# Mutating a nanobody against a DUF3892 protein

The target is a DUF3892 domain-containing protein from Pseudomonadota: MAHPDFYVSAVKYNSDSSHIAKLRVHVVDQITGRFKSDTYRDLTRPEVIEMIEGKKTFITIVKKTDGGWGRGANLEITSVKTDYLKTVRDESTKDNLENLPTF

The starting nanobody, numbered sequentially along its chain: EVQLVESGGGTVQPGGSLRLSCEVSGTYFNFNVYGWDRQAPGKQRELVATITNDGTTNYADSVKGRFAISRDKDKNTVYLEMNNLKPEDTAVYYCDVSKVLKRLGLRLRSWGQGTQVTVSS

Here is the predicted structure of the unmutated complex.
């Protein structure tokens, strides 16, 4: 069971809420898989992309009602030459990470 | 937690058929692309098929005309019907879901543990 380099817990949208300005990330202990919820970095979109290009991995987490954390989904660059993603219709004028709190 | 559970794998003779199923649960995100990837021993993971929310499908050239992807929204299940199977189709098949964020150039992605398909004479 591989642990990601970072968990993503929250997002900051730009002033008109049209896109994501920053992501709140936590360093994941590679041995235990644990993280400290009150210790974080707020990364810009370009910083996250640069880190993904440098082979760092990010997984979203969602706080459960019981106080624990639920594992979400891997964050990846959609880049590249993956022709099947060209068929995805843009159903929204705004990008968002639903179910993540804002800061 | 997002969970994807694949089933329907097995061993068949060349020319045979299998139907894979994938149940998707843990709905934290509105995914908009569903699909199947596969990975044979010693090979890179490769795309097999995708279906979008609006029903648009795409296939790898190696499986066109032999495989069909479909989705049952009520059961939140994705299917892959595989016909005229060949030894080169032998692989672990992974169910795959994504939320594509086109304007950011990013996506959220999850995949299952996989189901083995073996085509042997």
């Amino acid at each position: 069971m591989a642990h990601p380099d970072f968990y993503v817990s929250a997002v900051k949208y730009n002033s008109d809420s049209s896109h994501i300005a920053k992501l709140r990330v936590h360093v994941v202990d590679q041995i235990t898989g644990r993280f400290k919820s009150d210790t974080y970095r707020d990364l810009t979109r370009p910083e996250v992309i640069e880190m993904i290009e440098g082979k760092k991995t990010f997984i979203t987490i969602v706080k459960k009602t019981d106080g624990g954390w639920g594992r979400g989904a891997n964050l990846e660059i959609t880049s590249v030459k993956t022709d099947y993603l060209k068929t995805v219709r843009d159903e929204s004028t705004k990008d968002n990470l639903e179910n993540l709190p804002t800061f | 937690e997002v969970q994807l559970v694949e089933s329907g794998g097995g061993t068949v003779q060349p020319g045979g058929s299998l139907r894979l199923s994938c149940e998707v649960s843990g709905t934290y995100f509105n995914f908009n692309v569903y699909g199947w990837d596969r990975q044979a021993p010693g090979k890179q993971r490769e795309l097999v098929a995708t279906i979008t929310n609006d029903g648009t499908t795409n296939y790898a050239d190696s499986v066109k005309g032999r495989f069909a992807i479909s989705r049952d929204k009520d059961k939140n299940t994705v299917y892959l019907e595989m016909n005229n199977l060949k030894p080169e189709d032998t692989a672990v098949y992974y169910c795959d879901v994504s939320k594509v964020l086109k304007r950011l150039g990013l996506r959220l992605r999850s995949w299952g543990q996989g189901t083995q398909v073996t085509v042997s004479s």

All structures and effects on binding described here are computed predictions, not measurements.

## Candidate 1

Under N to I at position 30, the predicted affinity does not move. N30, in CDR1, hydrogen-bonds to and rests against target E98, while isoleucine makes no steady contact. That link appears dispensable, and the starting design remains the parent sequence.

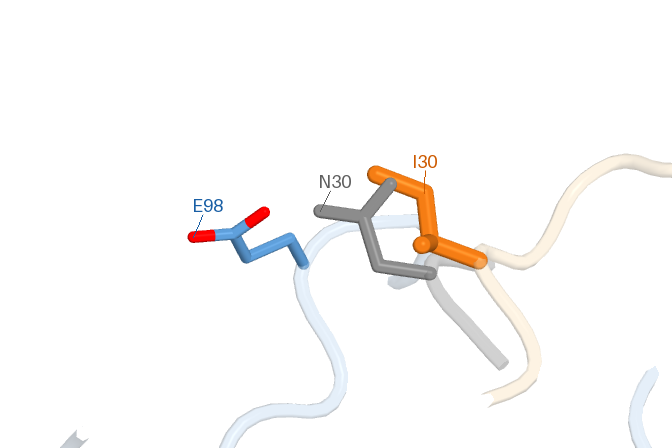
Position 30, N to I, near target E98, with the old side chain gray, the new one orange and target residues blue. Throughout, dashed lines are the polar contacts of just the one model drawn; the text follows the consensus of the predictions, so the two can differ.

## Candidate 2

Four mutations are evaluated together: Y to H at position 28, N to Q at 58, G to T at 105 and L to Q at 108. The predicted effect is strongly unfavorable, with no reliable placement on the target. In the parent sequence, G105 pairs its backbone with target T78, and L108 lies against target L75 and L97. Crowding the first site or making the second polar could be costly, but neither is tested alone.

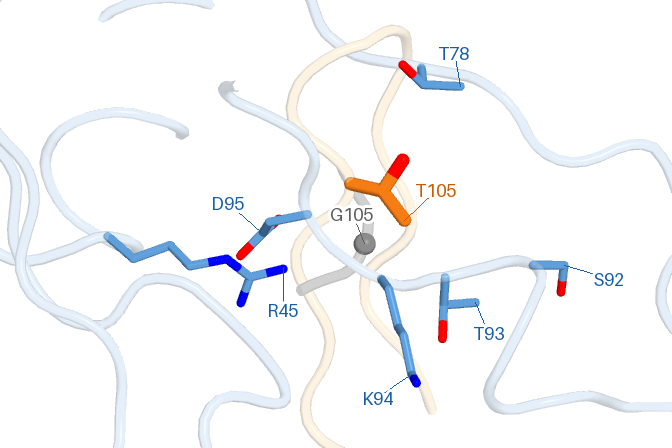
Position 105, G to T, with target R45, T78 and D95.

## Candidate 3

If the binder acquires L to Q at position 104, the complex is predicted to be more stable. This CDR3 leucine packs against target I20 and R45. Glutamine keeps both contacts, reaches target H19, and hydrogen-bonds to target R45 and the backbones of I20 and D95. The site seems to reward a side chain that can satisfy polar groups as well as fill space. This becomes the parent sequence.

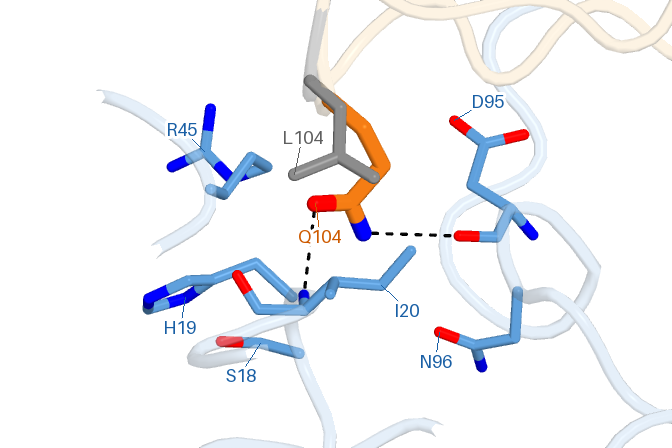
Position 104, L to Q, with target H19, I20, R45 and D95.

## Candidate 4

Under T to R at position 50, L to G at 101, L to F at 108 and R to K at 109, the predicted affinity falls sharply. No dependable complex emerges. Glycine removes the side chain that rests on target D95, N96 and L97, a plausible cause, although the other mutations may contribute.

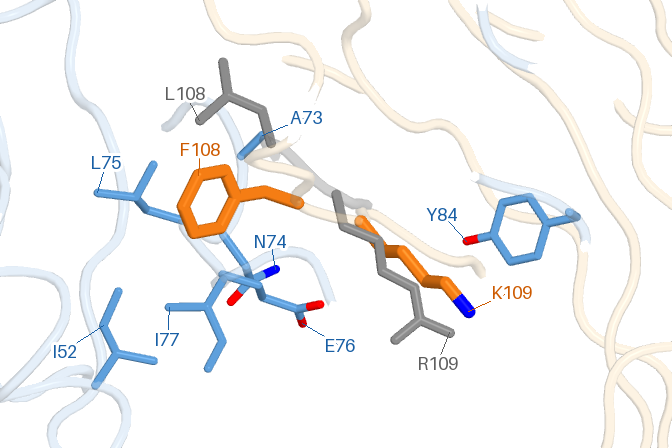
L to F at 108 and R to K at 109, overlaid on the parent sequence's pose near target N74, L75 and E76.

## Candidate 5

For K to P at position 102, the computed call is neutral. The CDR3 lysine hydrogen-bonds to the backbones of target K86 and V88, whereas proline only grazes target D95. Those bonds seem to add little, or a stiffer loop may offset their loss. The parent sequence keeps lysine.

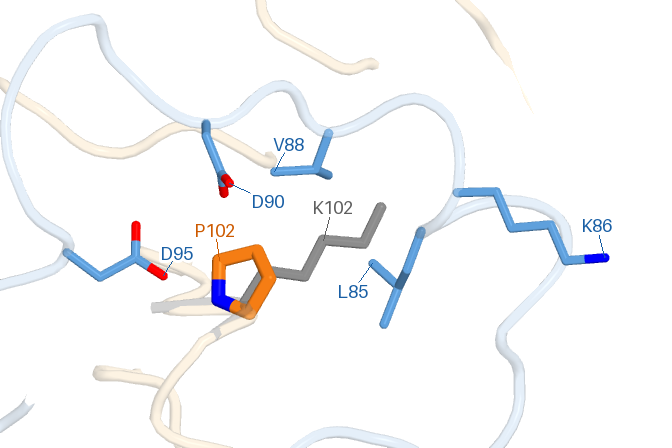
Position 102, K to P, with target K86, V88 and D95.

## Candidate 6

With N to D at position 32, the complex is expected to be as stable as before. A glancing contact between CDR1 and target V88 becomes closer packing, but the new charge forms no salt bridge. The mutation is not adopted here.

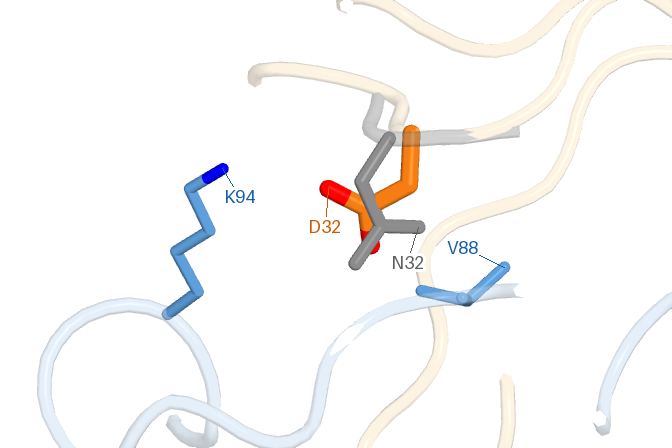
Position 32, N to D, with target V88 and K94.

## Candidate 7

Under R to N at position 109, the modelled affinity moves downward. The backbone hydrogen bonds to target N74 survive, but the short, neutral asparagine loses arginine's packing and salt bridge with target E76. Backbone pairing alone is apparently not enough here, and arginine stays.

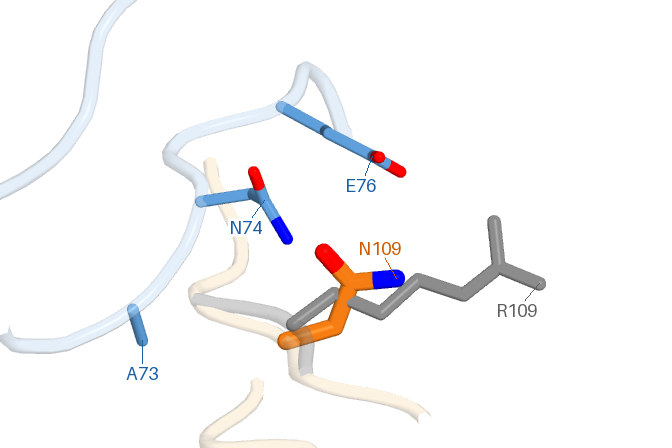
Position 109, R to N, with target N74 and E76.

## Candidate 8

D to Q at position 54 is predicted to be neutral for binding. In the current parent sequence, this CDR2 aspartate only brushes target R89, and glutamine is similarly loose near target E91 and S92. The position looks peripheral and is left unchanged.

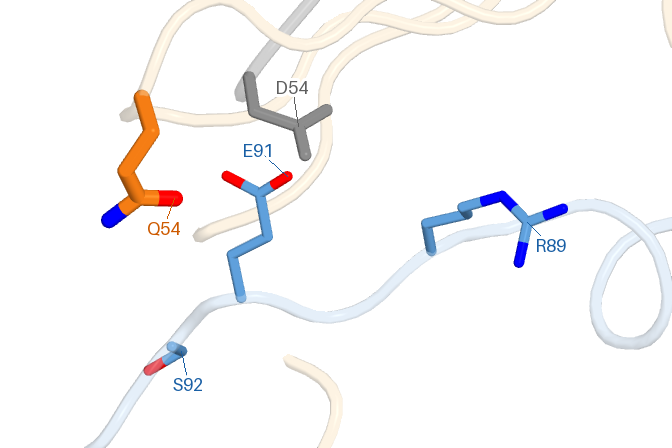
Position 54, D to Q, with target R89, E91 and S92.

## Candidate 9

If the binder acquires R to K at position 103, L to Y at 106, L to R at 108 and S to G at 110, the predicted complex is much less stable. Its arrangement cannot be trusted. In the parent sequence, L106 and L108 cover a hydrophobic patch including target I49, L75, I77 and L97. A bulky ring and a charge may suit it poorly, though the individual effects are unknown.

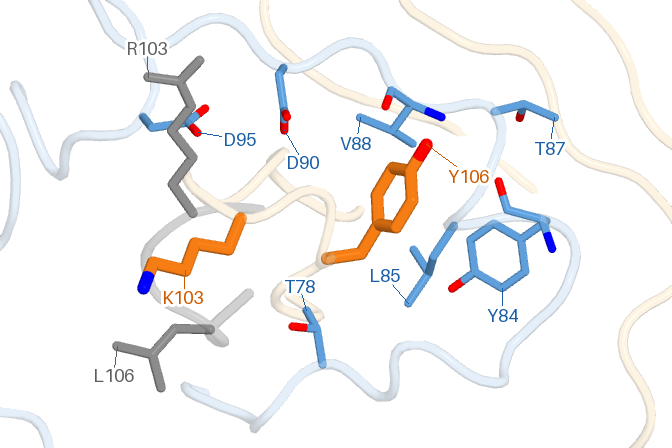
L to Y at 106 and R to K at 103, overlaid on the parent sequence's pose near target T78, L85 and D95.

## Candidate 10

Under K to Q at position 99, K to I at 102, Q to L at 104 and L to M at 106, the predicted affinity drops steeply. Restoring leucine at 104 removes the hydrogen bonds that accompanied the gain in candidate 3. M106 reaches target V48 but loses R45 and I77, and I102 trades hydrogen bonds for packing. The reversion probably explains part of the drop.

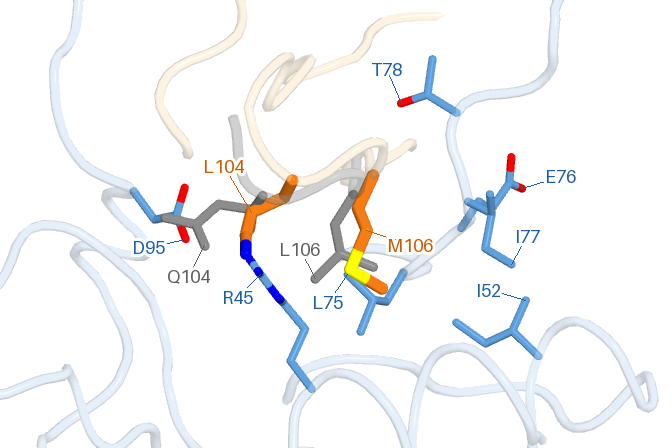
L to M at 106 and Q to L at 104, with target R45, L75, I77 and D95.

## Candidate 11

The next set is K to L at position 99, K to N at 102, G to H at 105 and S to Y at 110, and the computed call is unfavorable. N102 adds hydrogen bonds, and Y110 settles against target G72 and A73. However, H105 keeps only one of glycine's two bonds to target T78, and binder V2 loses its contacts with target R71 and G72. New contacts do not guarantee a better design.

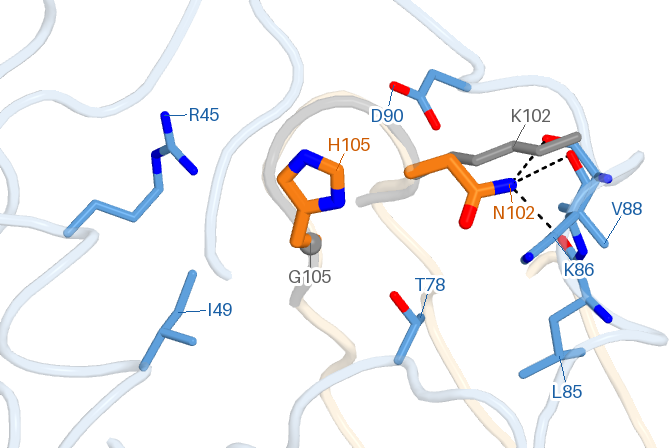
K to N at 102 and G to H at 105, with target T78, L85, K86 and V88.

## Candidate 12

With L to K at position 101, the complex is predicted to be far less stable, and the binder finds no convincing position. Leucine normally nestles against the target loop at D95, N96 and L97. Despite the nearby aspartate, a positive charge is a poor substitute, suggesting that hydrophobic packing is what matters.

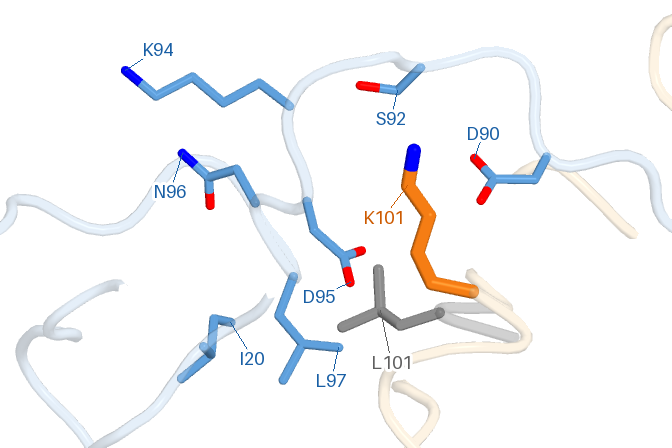
Position 101, L to K, with target D95, N96 and L97.

## Candidate 13

Under F to S at position 29, K to P at 102, Q to F at 104 and R to M at 107, the expected affinity declines. Serine gives up CDR1's ring contacts with target T60, N99 and L100. F104 cannot make glutamine's side-chain hydrogen bonds, and M107 loses the salt bridge to target E76. Any of these could matter, while P102 was neutral alone.

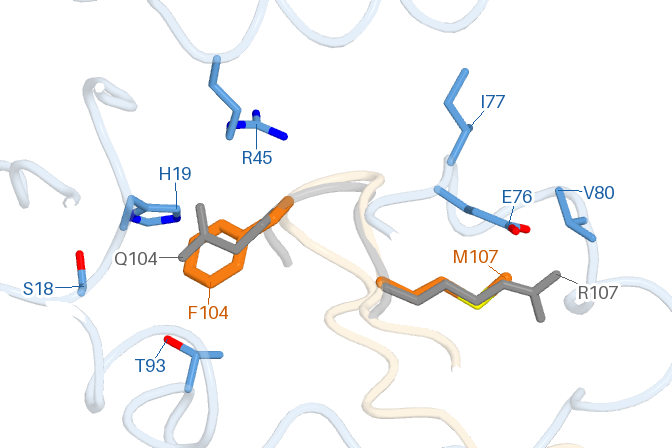
R to M at 107 and Q to F at 104, with target H19, R45 and E76.

## Candidate 14

For V to L at position 33, the predicted effect is neutral. Both side chains pack against target Y84 and V88, so the extra carbon reaches no new partner. Valine is retained.

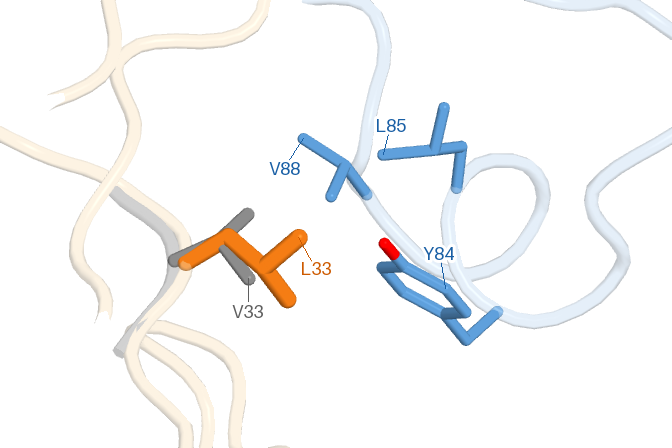
Position 33, V to L, with target Y84 and V88.

## Candidate 15

If the binder acquires N to D at position 32, Y to R at 34, D to T at 96 and K to P at 102, the modelled complex is more stable. D32 now packs against target T93 and P102 against target D95, while binder F31 and T52 gain contacts with target A73 and T87, respectively.

Positions 34 and 96 make no steady target contact before or after, and the other two mutations were each neutral alone. The contacts therefore do not identify the cause, though a shift in loop shape is possible. All four pass into the new parent sequence.

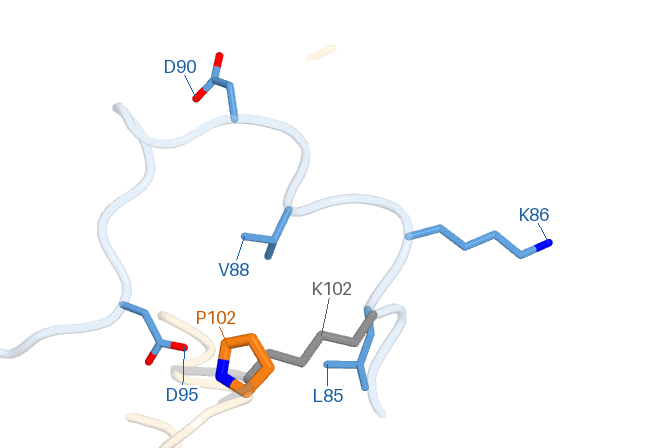
Position 102, K to P, with target K86, V88 and D95.

## Candidate 16

Under L to N at position 101, the predicted affinity falls sharply. Asparagine loses the packing against target D95, N96 and L97, making only faint contacts, and neighboring binder P102 also leaves target D95. Together with the lysine result, this suggests that leucine anchors the loop in a way these polar side chains cannot.

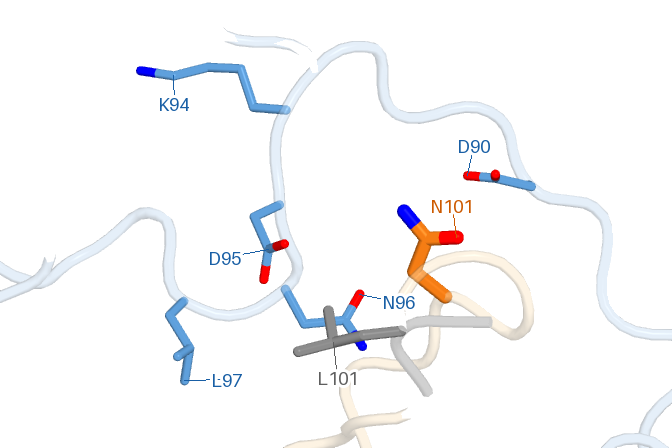
Position 101, L to N, with target D95, N96 and L97.

## Candidate 17

T to I at position 56 receives a neutral prediction. Neither residue at this CDR2 position has a steady target contact, so the added hydrophobic surface has no evident partner. Threonine stays.

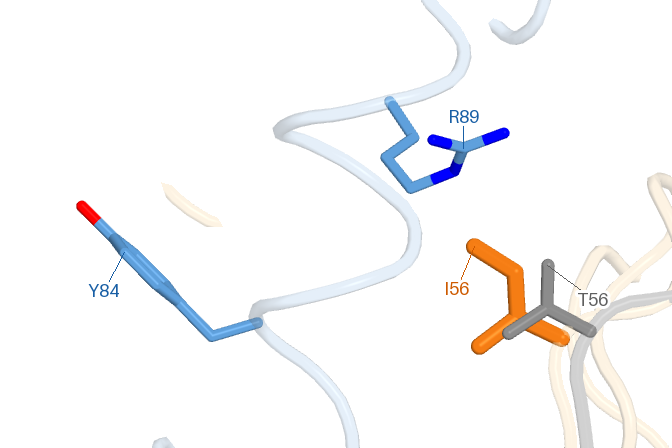
Position 56, T to I, with target Y84 and R89.

## Candidate 18

With R to K at position 107, the complex is expected to be as stable as before. Lysine preserves the backbone pairing, packing and salt bridge with target E76, so either long, positive side chain seems adequate. The parent sequence keeps arginine.

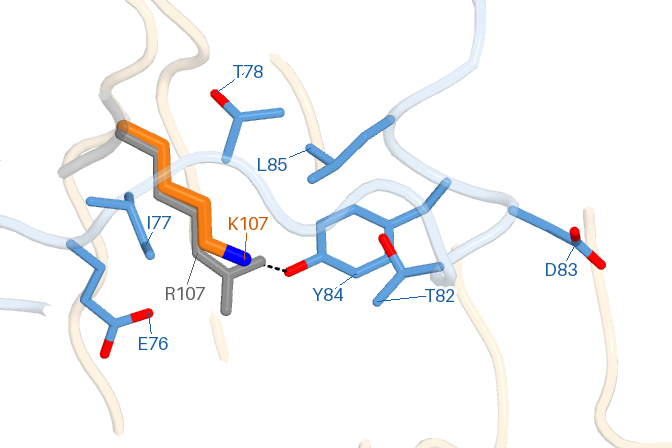
Position 107, R to K, with target E76.

## The resulting design

Candidate 15 is the best overall: EVQLVESGGGTVQPGGSLRLSCEVSGTYFNFDVRGWDRQAPGKQRELVATITNDGTTNYADSVKGRFAISRDKDKNTVYLEMNNLKPEDTAVYYCTVSKVLPRQGLRLRSWGQGTQVTVSS

It carries Q104 from candidate 3, plus D32, R34, T96 and P102. It is predicted to bind far better than the starting design, with moderate confidence in the modelled interface.

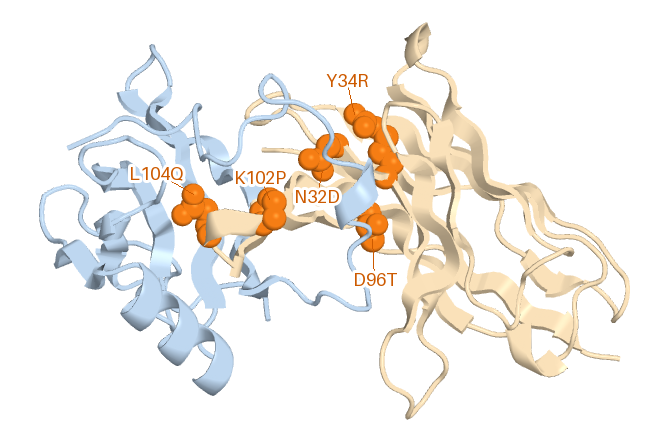
The final complex, with the target pale blue, the binder pale orange and side chains that differ from the start as orange spheres.

## What this target wants from a binder

The predictions favor an interface carried mainly by CDR3, with binder positions 105, 107 and 109 pairing their backbones with the target strand at T78, E76 and N74. They favor leucine at binder position 101 against the target's D95 to L97 loop, and glutamine at 104 for hydrogen bonding around target I20, R45 and D95. Near target E76, they favor arginine at binder position 109 and either arginine or lysine at 107.

Support for the binder's F29, G105, L106 and L108 is weaker, because they are changed only in groups. The cautious choice is to keep the aromatic ring, the glycine and both leucines. The substitutions tried singly at binder positions 30, 32, 33, 54, 56 and 102 make little predicted difference.

The clearest things to avoid are a charged or polar residue at binder position 101, a purely hydrophobic one at 104, and a short, neutral one at 109.